# Tuning a nanobody against ribosomal protein uL24

The starting design was a 122-residue nanobody (VHH) that sat with all three CDRs, and a little framework, against the strands and one loop of bacterial large ribosomal subunit protein uL24.

Target sequence: MYLKTGDKVIVTCGKDKNKQGKITEVLRSKDKVVVEGVNIIKKHIKPTNGNDGGIIEVEAPIHVSNVMLIDPKTNKRTRIGKELDKNGKKVRVTKKSNSKLD

Starting nanobody: QVQLQESGGGLVQAGGSLRLSCAKSGRLPGFRHIGWFRQAPGKEREFVAAINWYIGSTNYADSVKGRFTILRDKGMNTAYLQMNSLEPEDTAVYYCAAAALRSTDASRYYFWGQGTQVTVSS

This is the structural model for those sequences.
Amino acid sequence: MYLKTGDKVIVTCGKDKNKQGKITEVLRSKDKVVVEGVNIIKKHIKPTNGNDGGIIEVEAPIHVSNVMLIDPKTNKRTRIGKELDKNGKKVRVTKKSNSKLD
Amino acid sequence: QVQLQESGGGLVQAGGSLRLSCAKSGRLPGFRHIGWFRQAPGKEREFVAAINWYIGSTNYADSVKGRFTILRDKGMNTAYLQMNSLEPEDTAVYYCAAAALRSTDASRYYFWGQGTQVTVSS
Repeated sequence: MYLKTGDKVIVTCGKDKNKQGKITEVLRSKDKVVVEGVNIIKKHIKPTNGNDGGIIEVEAPIHVSNVMLIDPKTNKRTRIGKELDKNGKKVRVTKKSNSKLD
Repeated sequence: QVQLQESGGGLVQAGGSLRLSCAKSGRLPGFRHIGWFRQAPGKEREFVAAINWYIGSTNYADSVKGRFTILRDKGMNTAYLQMNSLEPEDTAVYYCAAAALRSTDASRYYFWGQGTQVTVSS
């Protein structure tokens, strides 16, 4: 998985299709990401230490197959490719505009 | 146990600076944001600043933009509010709070510290 925290993505299918947001968390072992404003569910928080608890809304993880990166140069969805930097390390680039993401 | 503990409040002259700290301990379910709110006597609690804990993006109330800076140190598990160019109107109890979703609405923050008093004298 080549997506990273901070990447801007668009949801490509499901109930949140066409929503855009930044990735806040990457769950690499499950191929899932958490995206701002996407896949909002309700969660029960137990009361603790003088705070009452209750039901809150949270952004739940979604599978990476349901998102695409938004190219920072063109603001359009793009696939991600790779290039080598001068030190031989792989860096991510957008296929749409060849913008470096790293 | 989950705790948010504010510190760094006190008395300061107008034009001065203070740094508030908000130490976080324990696990906060769904946690993504730390916010600072303040409440002056006879007024409603108002939004000051918030930071996304993971990506570091910030937002500020218009009344504090350019004067206040919110920061977080994930290694120290602590958020900060650097307050510069303080004015008497900044006098309030300052609270840190945690939320899952980004919001300027206090009702969206599900866990709160006890508050620390900031008093700005003219």

Numbering is sequential along each chain, not an antibody scheme. All structures and effects here were computed, and none was measured at the bench.

In CDR1, P29 rested on target I45 and R32 formed a salt bridge with target E25. In CDR2, I55 lay against target K22 and T24. CDR3 covered the target stretch from I56 to E59 with A100, L101, R108 and Y110. At the edge, F111 touched target N51, while framework residues V2 and W112 made backbone hydrogen bonds to target N49 and N51.

Each variant was built on the best design so far, the incumbent, and compared with it. Mutations always refer to the nanobody.

## CDR3 on the target's 57–59 stretch

L101K ranked far worse than the starting design. The leucine had lain across target E57, V58 and E59, and with lysine the complex could no longer be placed reliably. A positive charge looks attractive between two glutamates, but the site probably suits a nonpolar side chain that can cover the valine and the glutamates' carbon stems.

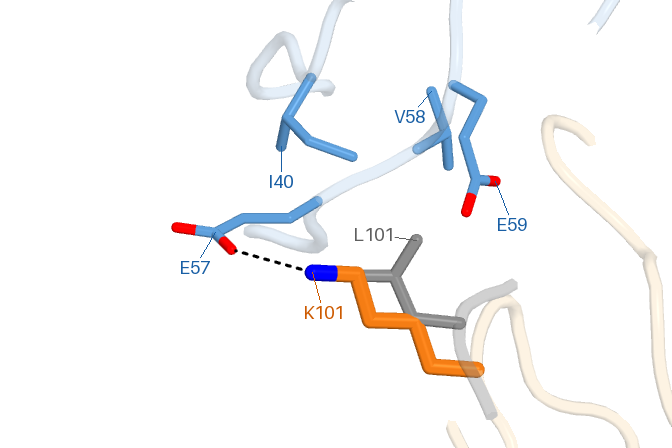
L101K beside target I40, E57, V58 and E59, with the old side chain in gray, the new one in orange and target residues in blue. The close-ups each come from a single predicted structure, whose polar contacts are dashed; some don't hold up in repeat predictions, and the text doesn't count them.

R108Q left predicted affinity about unchanged. This CDR3 arginine had formed a salt bridge with target E57, whereas glutamine found no lasting partner, and P29 picked up a contact with target K43. Either the bridge was worth little or the new contact offset it. The starting design stayed in place.

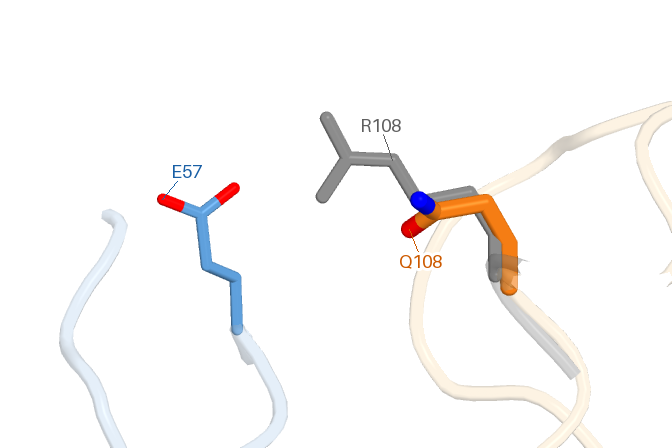
R108Q shown with target E57.

## CDR1 and its neighbors in CDR2 and CDR3

R32S+N52I was predicted to impair binding severely. R32 had paired with target E25, while N52 in CDR2 had only grazed target T24 and E36. The variant had no dependable docking arrangement. Losing the charge pair is a plausible cause, but the two mutations could not be separated.

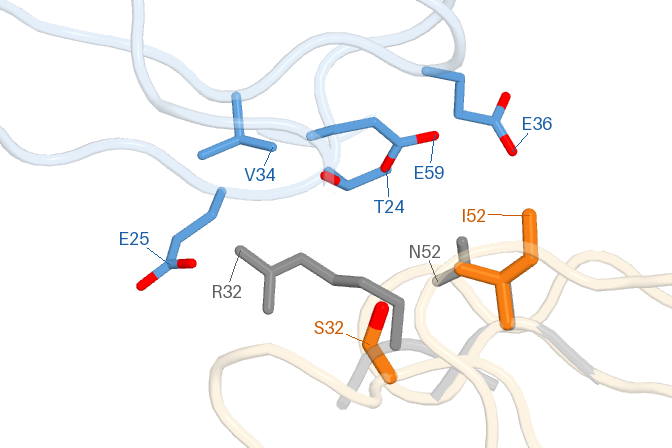
R32S+N52I laid onto the earlier design's pose, with target T24, E25, V34, E36 and E59.

R32K came out behind in the prediction. Although lysine kept the positive charge, the model no longer settled on a clear binding mode. This suggests that pairing with target E25 relied on arginine's longer reach or its flat guanidinium group, which can donate several hydrogen bonds.

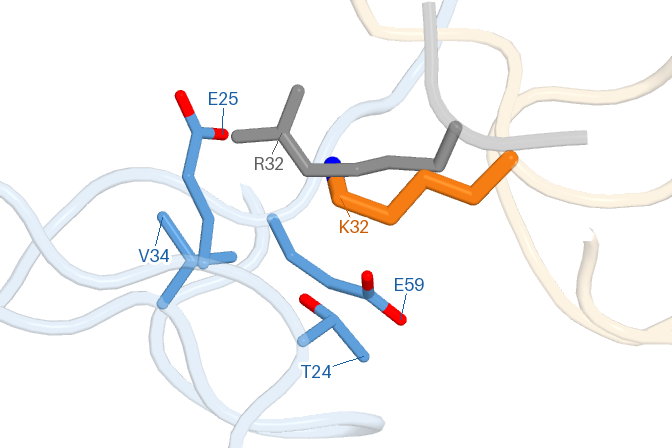
R32K among target T24, E25, V34 and E59.

With G30N, the ranking stayed about level. The CDR1 glycine had barely reached target K43 and V58, while asparagine lay against both and hydrogen-bonded to K43. The contacts do not explain why this brought no gain, and the mutation was not kept.

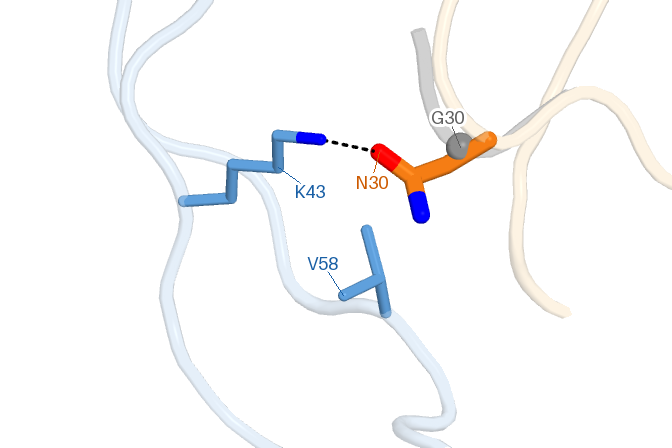
G30N next to target K43 and V58.

A100S also made little difference to predicted binding. Both alanine and serine sat against target V58, so this CDR3 position seemed to tolerate a small polar group without profiting from it. Alanine stayed.

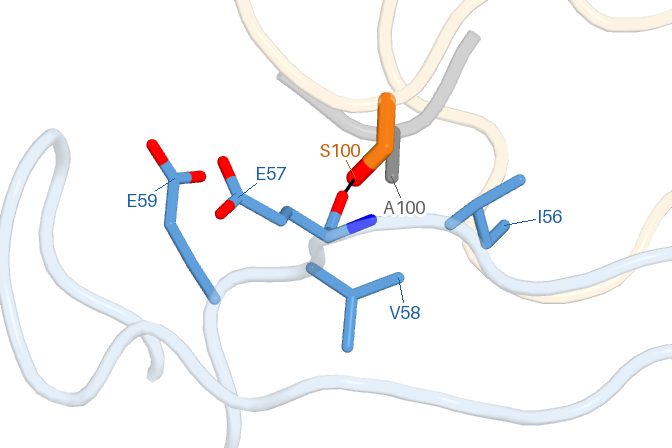
A100S facing target I56, E57, V58 and E59.

R32E+F111L produced a large predicted loss. The incumbent's R32 bridge to target E25 and F111 contact with target N51 gave way to a complex of uncertain geometry. Glutamate at 32 would face a like charge, which makes it the natural suspect, though the leucine was never tested alone.

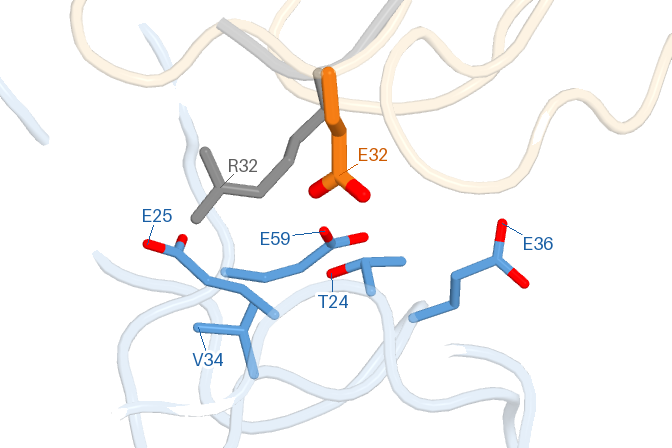
R32E laid onto the earlier design's pose, near target T24, E25, V34, E36 and E59.

P29S ranked about even with the incumbent. Serine traded proline's contact with target I45 for a backbone hydrogen bond to target K43. Nanobody F31 moved onto target I45 and I56, and R32 reached target V34. Meanwhile Y110 left target I56, and F111 and W112 lost their hold on target N51. These changes apparently balanced out, and the starting design remained the incumbent.

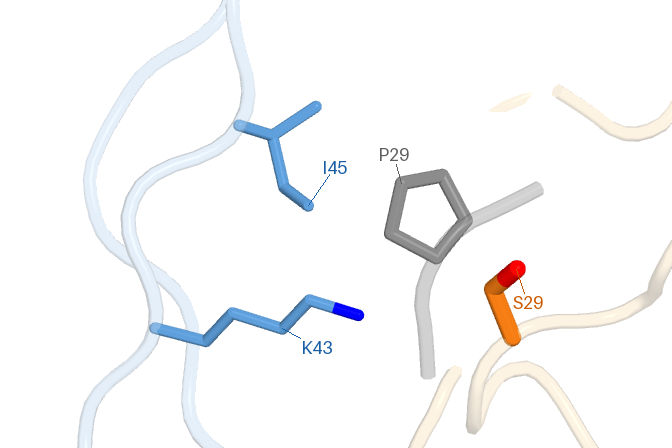
P29S with target K43 and I45.

## CDR2 near target K22 and T24, and the flanks of CDR3

S57E+D105E came out ahead in the prediction and became the incumbent. Neither original residue had a stable contact with the target. The nanobody's new E57, in CDR2, formed a salt bridge with target K22, although it also came close to the like-charged target E36. E105 in CDR3 still had no partner. Elsewhere, P29 gained target K43 and R32 gained target V34. The new bridge is the likeliest explanation, but neither mutation was isolated, and both were carried forward.

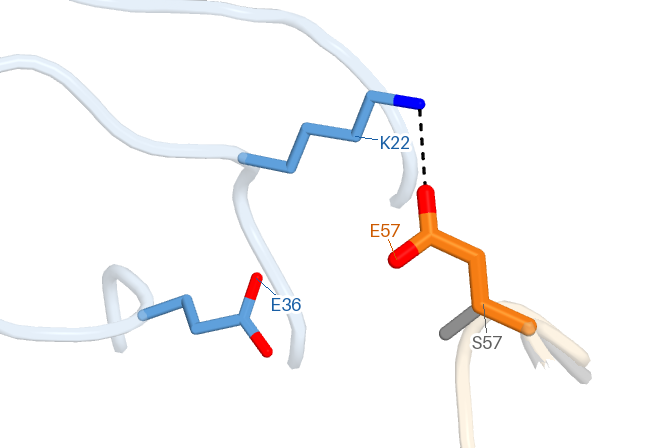
Nanobody S57E with target K22 and E36.

For R32D+I55A, predicted affinity was far lower. R32 had engaged target E25 and V34, and I55 had covered target K22 and T24. Afterward, no trustworthy pose emerged. Aspartate probably repelled target E25, and alanine would leave less nonpolar surface in CDR2, but their shares of the loss are unknown.

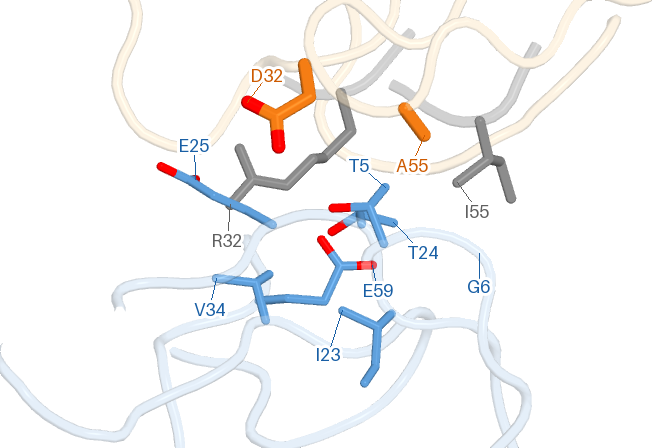
R32D+I55A with target T5, G6, I23, T24, E25, V34 and E59.

R102P ranked worse. This CDR3 arginine had only brushed target E36, and proline made no persistent contact. The effects spread further: R108 lost its bridge to target E57, and P29 left target K43 and I45. F31 moved onto target I45 and I56, and R32 hydrogen-bonded to the backbone of target E59. Proline may have reshaped the loop, or even a loosely placed positive charge may have helped near target E36.

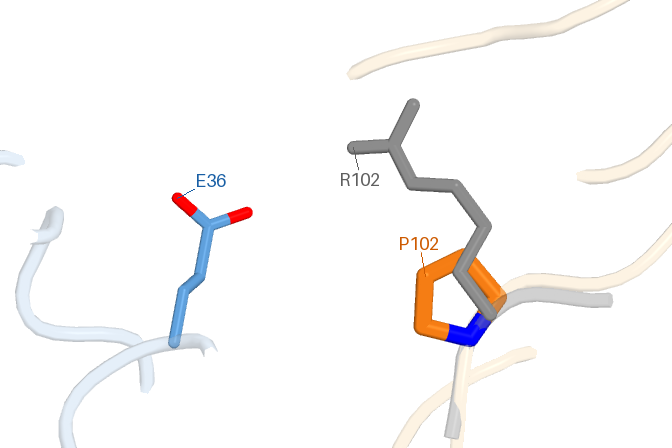
R102P and target E36.

F111H was neutral in the prediction and was not adopted. Histidine lay against target N51 as phenylalanine had, suggesting that this edge of CDR3 accepts a more polar ring.

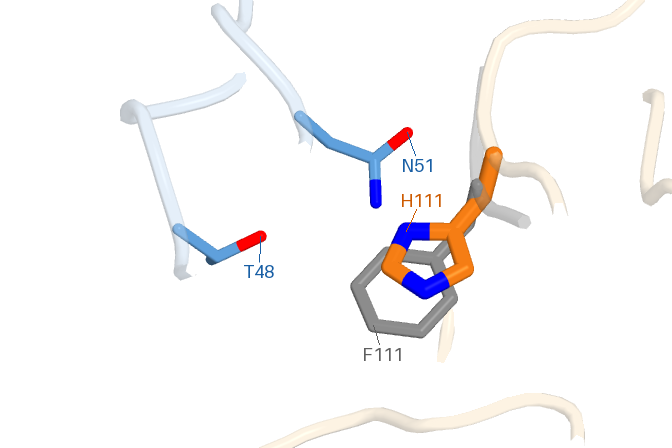
F111H beside target T48 and N51.

N52L was predicted to improve binding and joined the incumbent. Where asparagine had made glancing contact with target T24 and E36, leucine settled against T24. R32 also added close packing to its salt bridge with target E25. A nonpolar side chain probably suits the threonine's methyl group better than an amide with no good hydrogen-bond partner. The earlier isoleucine at 52 came with R32S, so it says little about this preference.

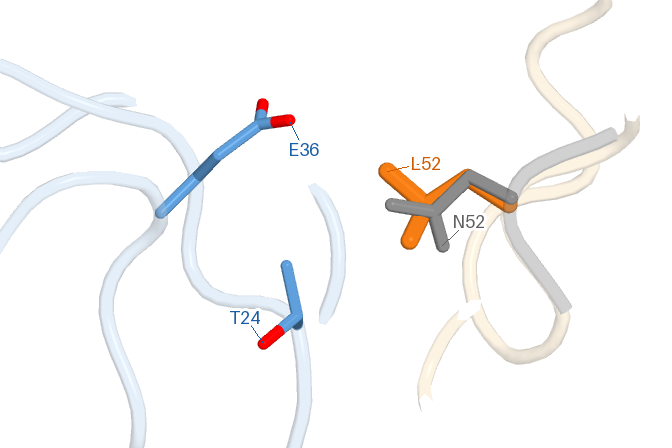
N52L near target T24 and E36.

Y54T gave a predicted gain and was carried forward as well. The CDR2 tyrosine had rested on target T24 and E25. Threonine kept the T24 contact and added a hydrogen bond to that residue's backbone. I55 shifted from target T24 toward target T5, while R32 gave up a hydrogen bond to target T24 and its extra packing on target E25. A short hydroxyl side chain seems to have fitted the strand's backbone well enough to outweigh these losses.

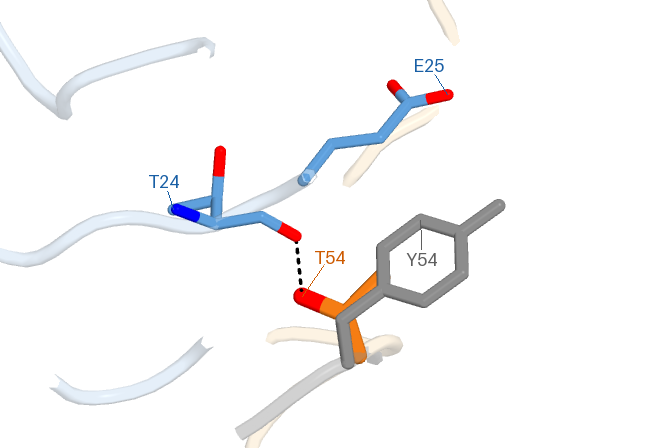
Y54T with target T24 and E25.

## CDR3 and CDR1 around target E36, V58 and E25

R102P, tried on this updated incumbent, again came out behind. By now the arginine formed a full salt bridge with target E36, which proline could not replace. R108 again lost target E57, P29 lost target I45, and V2 lost its backbone hydrogen bond to target N49. New contacts from F31 to target I45 and I56, and a backbone hydrogen bond from Y110 to target N51, did not compensate.

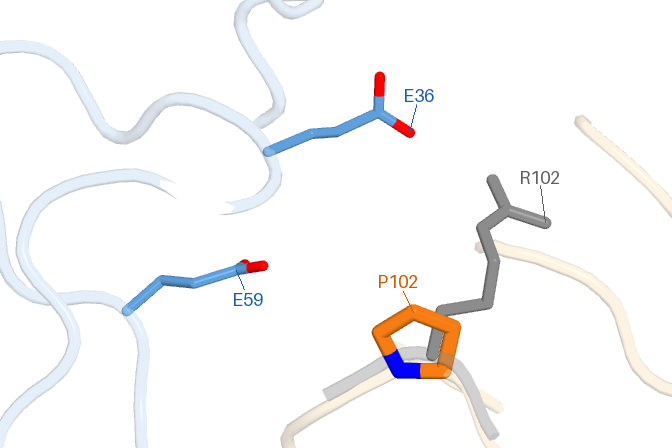
R102P with target E36 and E59.

L52H+A100G ranked far worse. Histidine still touched target T24, as leucine had, but glycine kept only a faint contact with target E57 and V58, where alanine had sat firmly on V58. R32 swung from target E25 and V34 into a salt bridge with target E59. T54 lost its hydrogen bond to the backbone of target T24, although I55 regained contact with that residue. Glycine may have loosened CDR3, histidine may have displaced CDR2, or both.

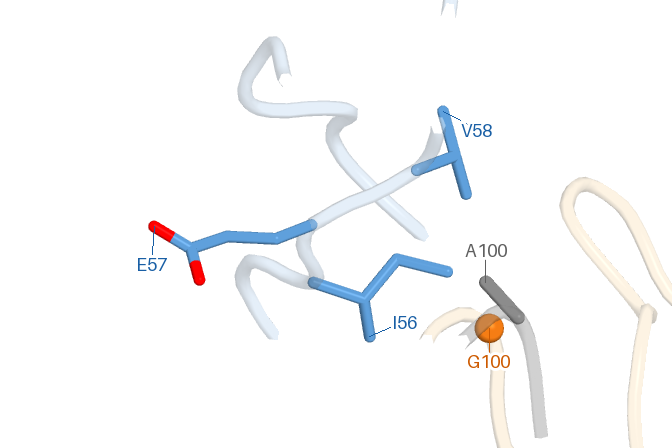
A100G against target I56, E57 and V58.

With R102M, predicted affinity was lower. Methionine is long and flexible but uncharged, and it replaced the bridge to target E36 with no consistent contact. R108 lost target E57, and F111 lost a contact it had acquired with target T48. Since both methionine and proline fell behind, the missing arginine is a better common explanation than proline's rigidity alone.

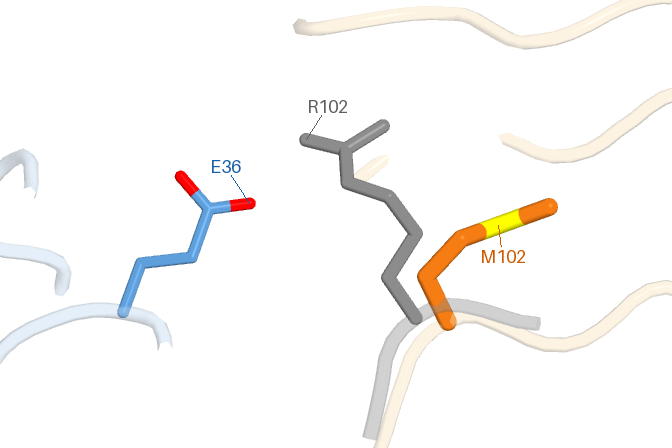
R102M shown with target E36.

R32N resulted in a predicted loss. Arginine had bridged to target E25 and leaned on target V34, whereas the shorter, neutral asparagine hardly reached E25. F31 gained target I56 and Y110 gained target N51 and G53, but the contacts of V2 with target N49, P29 with target I45 and F111 with target T48 disappeared. As with lysine, the result suggests a need for arginine's combination of charge, length and shape.

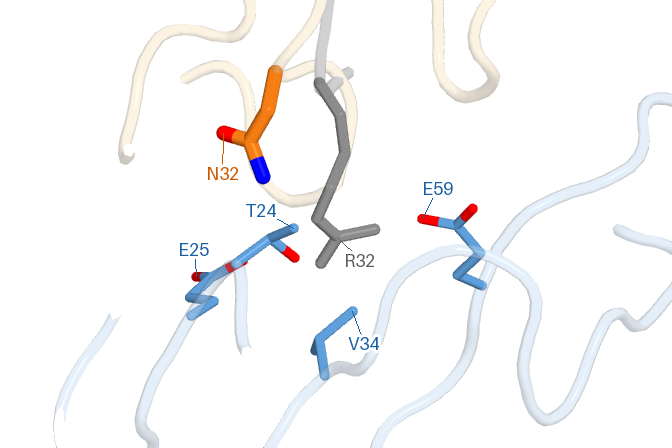
R32N among target T24, E25, V34 and E59.

## The complete interface

The best design overall carried N52L+Y54T+S57E+D105E. It ranked far better than the starting design, and its interface was predicted with confidence.

Final nanobody: QVQLQESGGGLVQAGGSLRLSCAKSGRLPGFRHIGWFRQAPGKEREFVAAILWTIGETNYADSVKGRFTILRDKGMNTAYLQMNSLEPEDTAVYYCAAAALRSTEASRYYFWGQGTQVTVSS

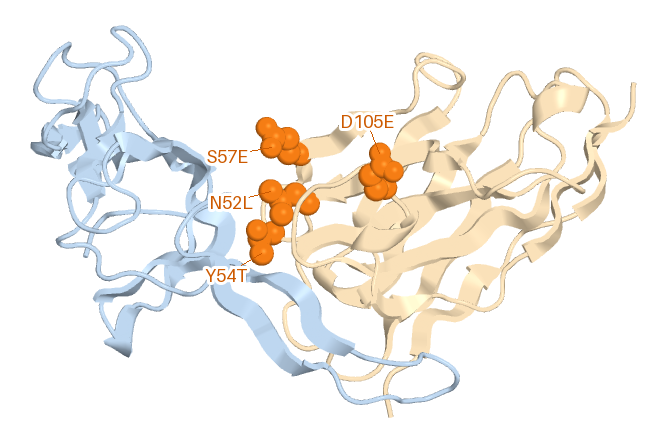
The whole final complex, with the target in pale blue, the nanobody in pale orange and the side chains that differ from the start as orange spheres.

## What the predictions favor against uL24

The predictions favored arginine at nanobody positions 32 and 102, facing target E25 and E36, and leucine at 101 across target E57, V58 and E59. Position 100 worked with a small side chain, alanine or serine, against target V58.

The predicted gains centered on CDR2, around target K22 and T24. The favored pattern was leucine at 52, threonine at 54 bonding to the target backbone, and glutamate at 57 paired with target K22, though that glutamate was only tested together with D105E. The retained I55 lay against target T5 and K22.

The periphery was more forgiving. P29S, G30N, R108Q and F111H each left the ranking about level, so a visible hydrogen bond or salt bridge did not guarantee a predicted benefit.

The predictions argued against replacing either R32 or R102, even with lysine at 32, and against putting lysine at 101. Acidic residues at 32, alanine at 55, histidine at 52 and glycine at 100 also call for caution, although each appeared only within a double mutation that ranked far worse.